Engineer: What is the starting design, and how does it sit on its target?

The target is a DUF2283 domain-containing protein from Polycladomyces, possibly just one domain of it: MKAQVTYDDYAGMGYIYFTPPTPGCVVKTVELEVNSDLMLDFDRNGRLVGIELGGKTSDRLKEWAGRNHIFEKHFHHDKGYFFRFMMTDLPHTLQYAVVEHVVFHFKDDRYNDFIGIDLYDIDQYSESFLVGN

The starting binder is a nanobody: QVQLVESGGGLVQAEGSLRLSCLVSGDLSAASSIGWYRQAPGKQREFVARIIFGDLPSYADSVRGRFTISKDNSKKTLYLQMGSLQPEDTAVYYCRLMFRSIYWGQGTQVTVSS

Folding the sequences together gives this model.
Amino acid sequence: MKAQVTYDDYAGMGYIYFTPPTPGCVVKTVELEVNSDLMLDFDRNGRLVGIELGGKTSDRLKEWAGRNHIFEKHFHHDKGYFFRFMMTDLPHTLQYAVVEHVVFHFKDDRYNDFIGIDLYDIDQYSESFLVGN
Amino acid sequence: QVQLVESGGGLVQAEGSLRLSCLVSGDLSAASSIGWYRQAPGKQREFVARIIFGDLPSYADSVRGRFTISKDNSKKTLYLQMGSLQPEDTAVYYCRLMFRSIYWGQGTQVTVSS
């Protein structure tokens, strides 16, 4: 089974799976509008199943390669439960982008320094895959 | 650094076929992600087909069963075999490769007439 986070040092490309990989499950791929180095992979049901990080956007992901269960479960008083992955200890501070029920966090105001992701539609995801409980 | 040159586009009748090629100046076998995207006039660029980490290909639902992506590492060439072409397949087709950076080709025009 592939790790949840993969990174190819030679090619400089990383991938994060939000569901276990299933051959042929990706039917739609779009660029994130604010950062074209971040590609969003959707399945037939519209679920975000993974993201590809290229170029400098992938740099922080190098130290996470090979890891599983990288998410934590959190609660927001207005939005309910969500799964969060953050690569820095800092709270998201300056900028974020929202696609459907997913929030992408950036450290900089030009959306170049990707630092984490929130998945708010938690019923579409396996807590045991994301968190490991 | 890496250059991508698409070819094989042109005018074709509905239900016809075309084969697109993308010549890669670098090491195609080292690419982590390689694929085809297209952009019709007035629309956003959309995913067509992709191979990532040498996995089995993925296809947009609109082309699944009609298009086939493949590559030949010895010829440094990515292919898109397009069959059963329809007017809605009319677009500029772009090759995209991920190796240290994201590279795009210049695009090749495909026009499907009824």
């Amino acid at each position: 089974m592939k790790a949840q986070v993969t990174y190819d040092d030679y090619a400089g490309m990383g991938y994060i799976y939000f569901t276990p990989p299933t051959p042929g499950c990706v039917v739609k791929t779009v660029e994130l509008e604010v950062n074209s180095d971040l590609m969003l992979d959707f399945d037939r049901n519209g679920r975000l199943v993974g993201i590809e990080l290229g170029g400098k956007t992938s740099d922080r992901l190098k130290e996470w390669a090979g890891r599983n269960h990288i998410f934590e479960k959190h609660f927001h008083h207005d939005k309910g439960y969500f799964f969060r992955f953050m690569m820095t200890d800092l709270p998201h501070t300056l900028q974020y982008a929202v696609v459907e029920h997913v929030v992408f966090h950036f450290k900089d105001d030009r959306y170049n320094d990707f630092i984490g992701i929130d998945l708010y539609d938690i019923d579409q995801y396996s807590e045991s895959f994301l968190v490991g409980n | 650094q890496v250059q991508l040159v698409e070819s094989g586009g042109g005018l074709v009748q509905a239900e016809g076929s075309l084969r697109l090629s993308c010549l890669v100046s670098g090491d195609l076998s080292a690419a982590s992600s390689i694929g085809w995207y297209r952009q019709a006039p007035g629309k956003q660029r959309e995913f067509v087909a992709r191979i990532i980490f040498g996995d089995l290909p993925s296809y947009a639902d609109s082309v699944r069963g009609r298009f086939t992506i493949s590559k030949d590492n010895s010829k440094k060439t990515l292919y898109l075999q397009m069959g059963s072409l329809q007017p809605e397949d009319t677009a500029v087709y772009y090759c995209r490769l991920m190796f240290r950076s994201i590279y795009w080709g210049q695009g090749t025009q495909v026009t499907v007439s009824s």

Analyst: Every structure and binding effect here is computed, not measured, and numbering is sequential along each chain. The binder's CDR1 and CDR2 loops lie against target Tyr10, Met13 and Tyr15, while CDR3 reaches from target Tyr10 and Ala11 to Met39 and Glu52. The framework also contributes, with binder Phe47 resting on the target strand from Val27 to Thr29.

Engineer: For binding to the target, is R96E an upgrade or a downgrade?

Analyst: A large predicted downgrade. Arg96, in CDR3, lies against target Met39 and forms a salt bridge with target Glu52. Glutamate would turn that attraction into repulsion, which probably explains why no reliable pose emerges.

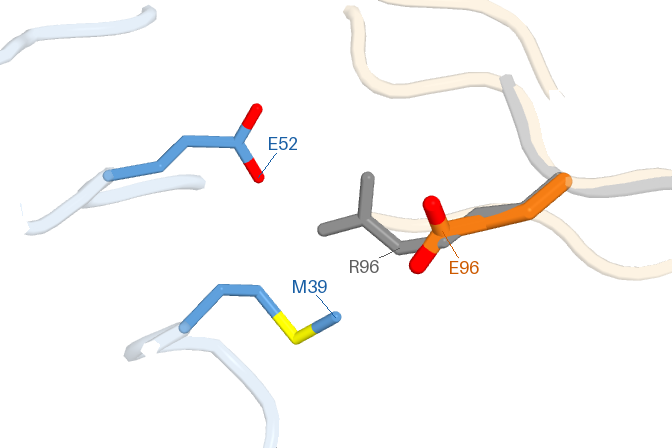
R96E is overlaid on the baseline pose near target Met39 and Glu52, with the old side chain gray, the new one orange and target residues blue. Here and below, any dashes link polar atoms that lie close in one sampled model; some don't hold up in repeat predictions, and the text doesn't count them.

Engineer: If the F99P variant were made, would it lose its grip?

Analyst: Yes, its predicted grip loosens sharply. Phe99, also in CDR3, rests against target Tyr10 and Ala11. Proline removes the aromatic ring and constrains the backbone, and either could account for the binder no longer settling into place.

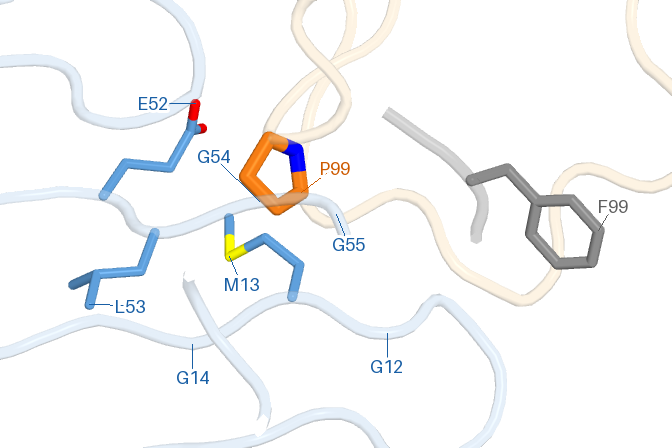
F99P is overlaid on the baseline pose near target Gly12, Met13, Glu52 and Gly54.

Engineer: Does S33D make the association less stable?

Analyst: Yes, far less stable in the model, with no dependable pose. Ser33, in CDR1, hydrogen-bonds to target Glu52. Aspartate likely fails because it replaces a donor with a negative charge facing another.

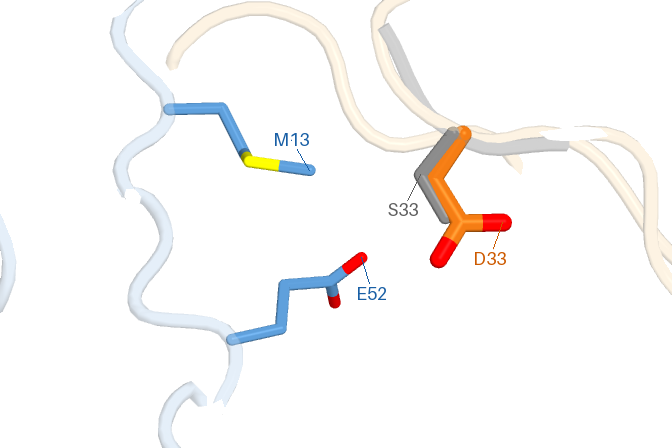
S33D is overlaid on the baseline pose beside target Met13 and Glu52.

Engineer: How does F99Y affect affinity?

Analyst: Predicted affinity drops steeply. Tyrosine keeps the ring that meets target Tyr10 and Ala11, adding only a hydroxyl, yet its placement becomes uncertain. The contacts don't show why so small a change matters.

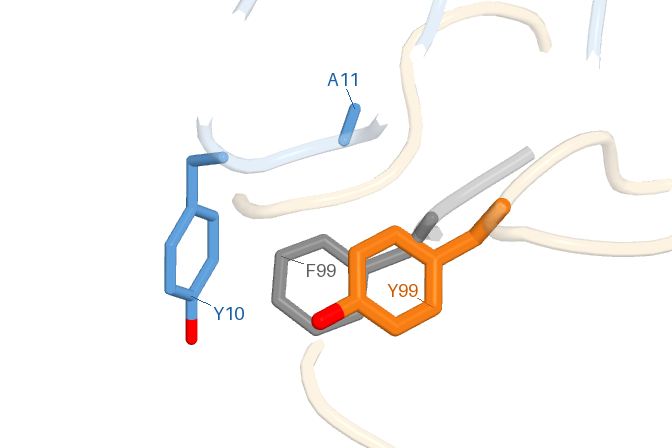
F99Y is shown with target Tyr10 and Ala11.

Engineer: Would I102D be worth keeping?

Analyst: No, predicted binding declines badly. Ile102, in CDR3, touches target Asp37, and the variant has no convincing pose. Aspartate would put like charges together, a plausible cause.

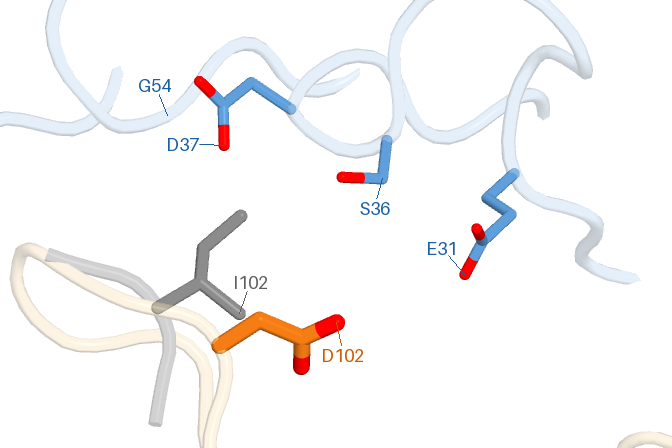
I102D is shown near target Glu31, Ser36 and Asp37.

Engineer: Will M98R let the binder engage more strongly?

Analyst: No, much less strongly, by prediction. Met98, in CDR3, nestles against target Met13 and Gly54. With arginine no clear binding arrangement appears, perhaps because a charge is costly to bury against that uncharged surface.

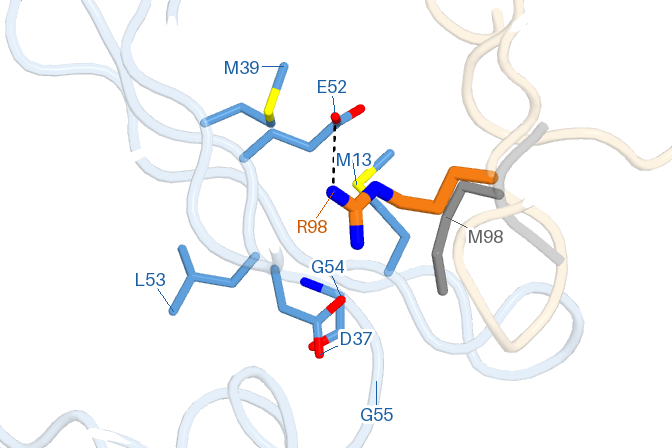
M98R is shown among target Met13, Asp37, Glu52 and Gly54.

Engineer: Is I102Q an upgrade or a downgrade?

Analyst: A predicted upgrade, and it becomes the baseline. Where isoleucine touched target Asp37, glutamine lies against target Ser36 and hydrogen-bonds to both its side chain and backbone. A neutral amide seems to suit this polar, acidic area without aspartate's repulsion.

Elsewhere, binder Ser58 meets target Val26, binder Trp104 hydrogen-bonds to target Glu31, and binder Arg100 gains a backbone hydrogen bond with target Gly55 while no longer resting against Tyr10.

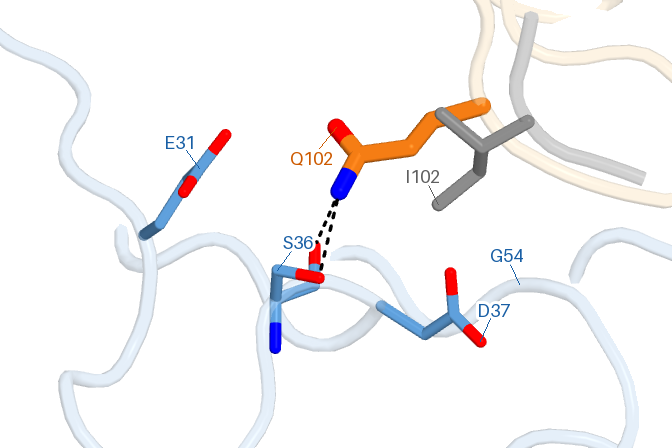
I102Q is shown near target Glu31, Ser36 and Asp37.

Engineer: Would the binder lose grip with S58A?

Analyst: Yes, its modelled grip loosens relative to the new baseline. Binder Ser58, in CDR2, touches target Gly24 and Val26, but alanine keeps only Val26. Binder Ile52 also leaves target Met13, Gln102 loses its bond to the target Ser36 backbone, and Trp104 its bond to target Glu31. The hydroxyl may help seat the whole binder.

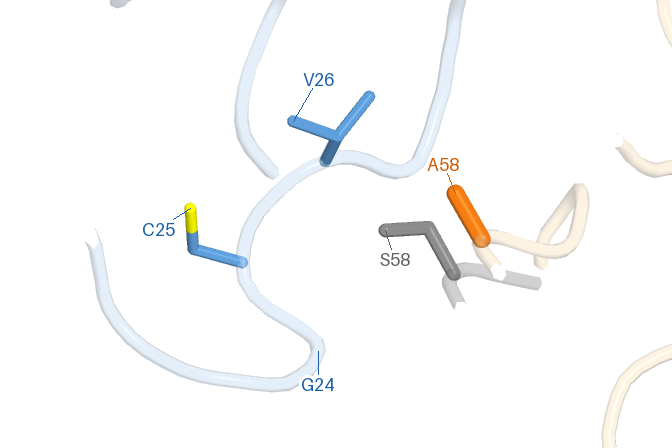
S58A is shown beside target Gly24, Cys25 and Val26.

Engineer: Does R100L destabilize the association?

Analyst: Yes, severely in the prediction, leaving no trustworthy pose. Arg100, in CDR3, hydrogen-bonds to the target Tyr10 backbone, and its own backbone pairs with target Ala11 and Gly55. Leucine could in principle keep that pairing, so the missing side-chain donor is the likelier problem.

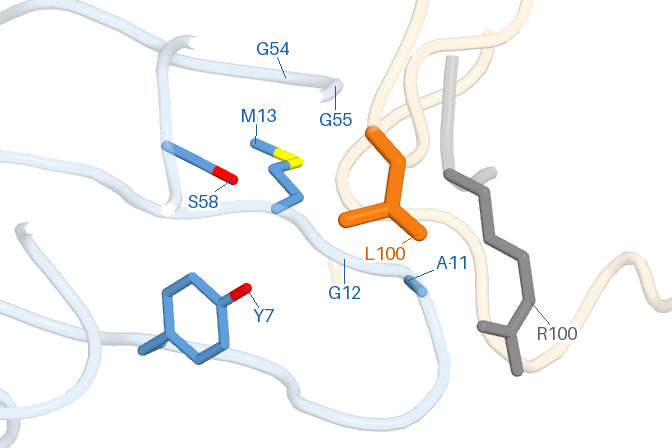
R100L is overlaid on the baseline pose near target Ala11, Gly12 and Gly55.

Engineer: What does F99M do to affinity?

Analyst: Computed affinity falls a long way, and the binder finds no settled position. Methionine is hydrophobic but flexible, so it may be a poor substitute for a flat ring against target Tyr10 and Ala11.

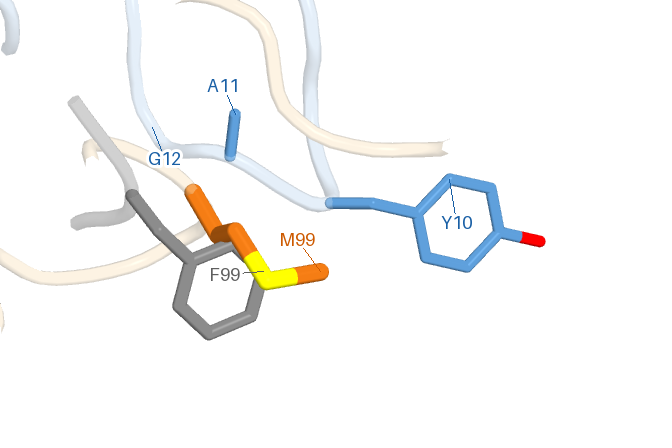
F99M is shown with target Tyr10, Ala11 and Gly12.

Engineer: If R100Y were adopted, would it be worth keeping?

Analyst: No, predicted binding is much poorer, and the pose is uncertain. Tyrosine can donate a hydrogen bond, but its rigid ring may not reach the target Tyr10 backbone as arginine does. Like leucine, it also gives up the positive charge.

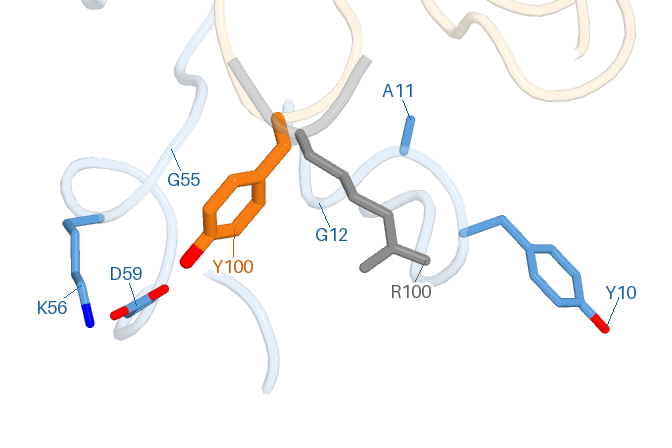
R100Y is shown near target Tyr10, Ala11, Gly55 and Asp59.

Engineer: Will I52A make engagement stronger?

Analyst: No, it is predicted to be far weaker. Binder Ile52, in CDR2, fits against target Met13 and Tyr15, whereas alanine makes no lasting contact. Binder Phe53 also leaves target Met13, Ser32 loses its hydrogen bond to target Asp8, and Gln102 no longer lies against target Ser36. Isoleucine's bulk apparently supports this hydrophobic cluster.

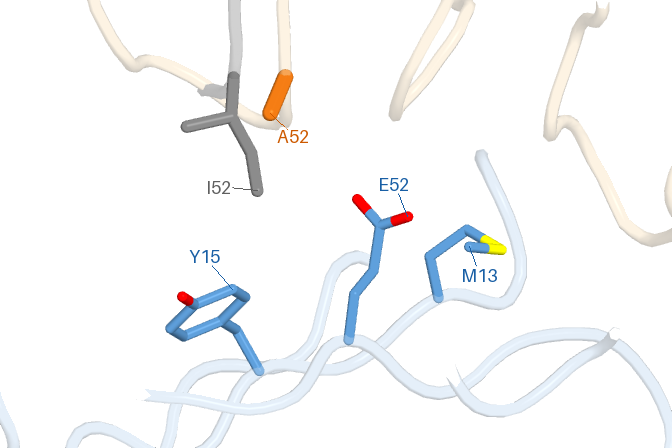
I52A is shown with target Met13, Tyr15 and Glu52.

Engineer: Is G54D an upgrade or a downgrade?

Analyst: A predicted upgrade, so it joins I102Q in the baseline. At binder position 54, in CDR2, neither glycine nor aspartate holds a contact with the target, and the hydrogen bond from binder Trp104 to target Glu31 disappears. The contacts don't explain this gain.

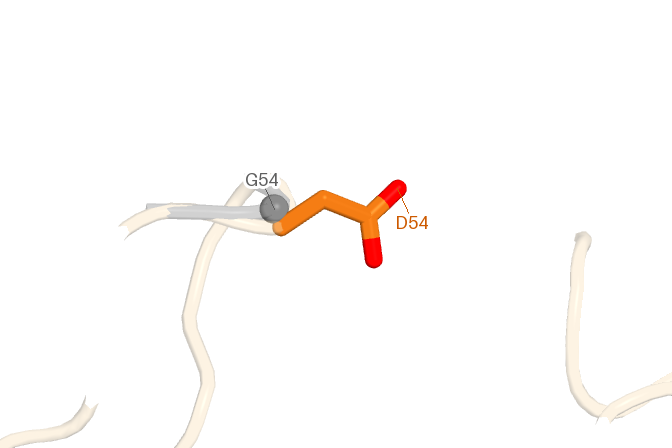
G54D is shown, with no target residue close enough to draw.

Engineer: Would F99V loosen the grip?

Analyst: Yes, greatly, according to the model, which cannot place the variant reliably. Short, branched valine probably cannot cover target Tyr10 and Ala11. With proline, tyrosine and methionine also faring badly, the site appears to need phenylalanine's particular shape and nonpolar ring.

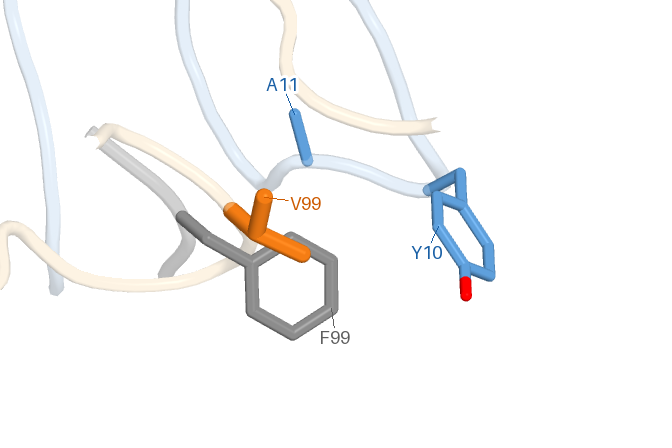
F99V is shown with target Tyr10 and Ala11.

Engineer: Does S33A make the association less stable?

Analyst: Yes, predicted stability falls sharply, with no well-defined pose. In this baseline Ser33 touches target Met13 as well as bonding to Glu52. Alanine removes the hydroxyl without adding charge, so together with S33D it suggests that the hydrogen bond itself matters.

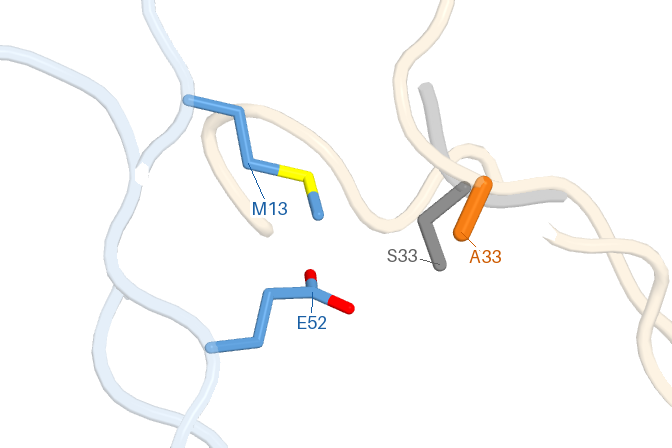
S33A is overlaid on the baseline pose beside target Met13 and Glu52.

Engineer: What is the effect of M98Y on affinity?

Analyst: Predicted affinity increases, and the swap enters the baseline. Tyrosine keeps methionine's contacts with target Met13 and Gly54 and adds hydrogen bonds to the backbone of target Gly12 and Gly55. Binder Arg100 now lies against target Tyr10 and Ala11, though binder Ser32 loses its bond to target Asp8. Tyrosine seems to supply both packing and a polar tip without arginine's charge.

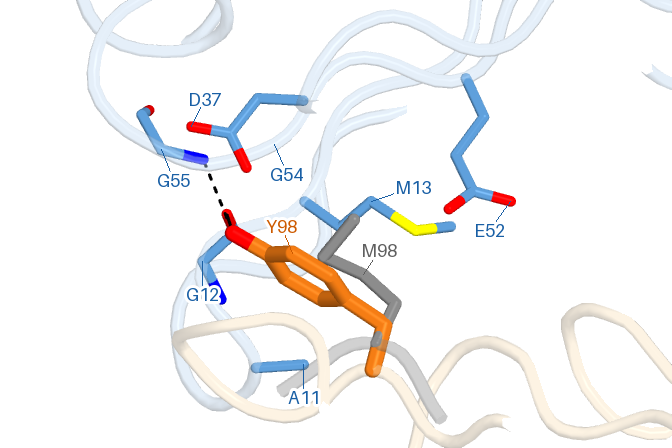
M98Y is shown among target Gly12, Met13, Gly54 and Gly55.

Engineer: Which design is best overall?

Analyst: The one carrying G54D+M98Y+I102Q, which is predicted to bind far better than the start and has a confidently modelled interface.

Its sequence is: QVQLVESGGGLVQAEGSLRLSCLVSGDLSAASSIGWYRQAPGKQREFVARIIFDDLPSYADSVRGRFTISKDNSKKTLYLQMGSLQPEDTAVYYCRLYFRSQYWGQGTQVTVSS

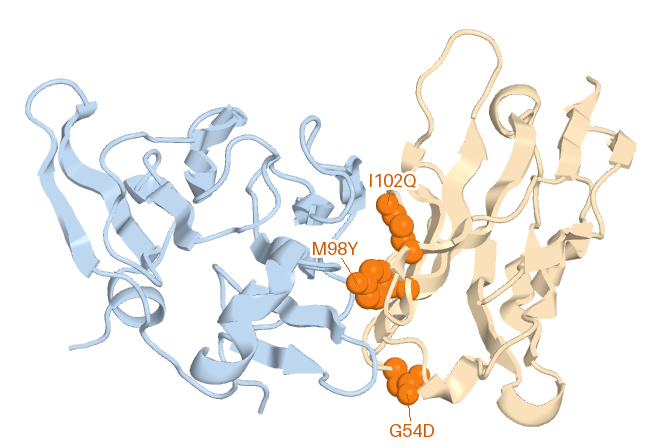
The whole final complex is shown with the target pale blue, the binder pale orange and the changed side chains as orange spheres.

Engineer: What does this target want from a binder?

Analyst: The predictions favor binder Arg96 and Ser33 as partners for target Glu52, Phe99 against target Tyr10 and Ala11, and Arg100 bonding to that loop's backbone. Around target Met13, they favor hydrophobic bulk at binder position 52 and tyrosine at 98. They also prefer neutral, polar glutamine at binder 102 beside target Ser36, serine at 58 and, for unexplained reasons, aspartate at 54.

They disfavor acidic side chains facing target Glu52 or Asp37, arginine at binder 98, trimming binder positions 33, 52 or 58 to alanine, and every replacement tried for Phe99 or Arg100.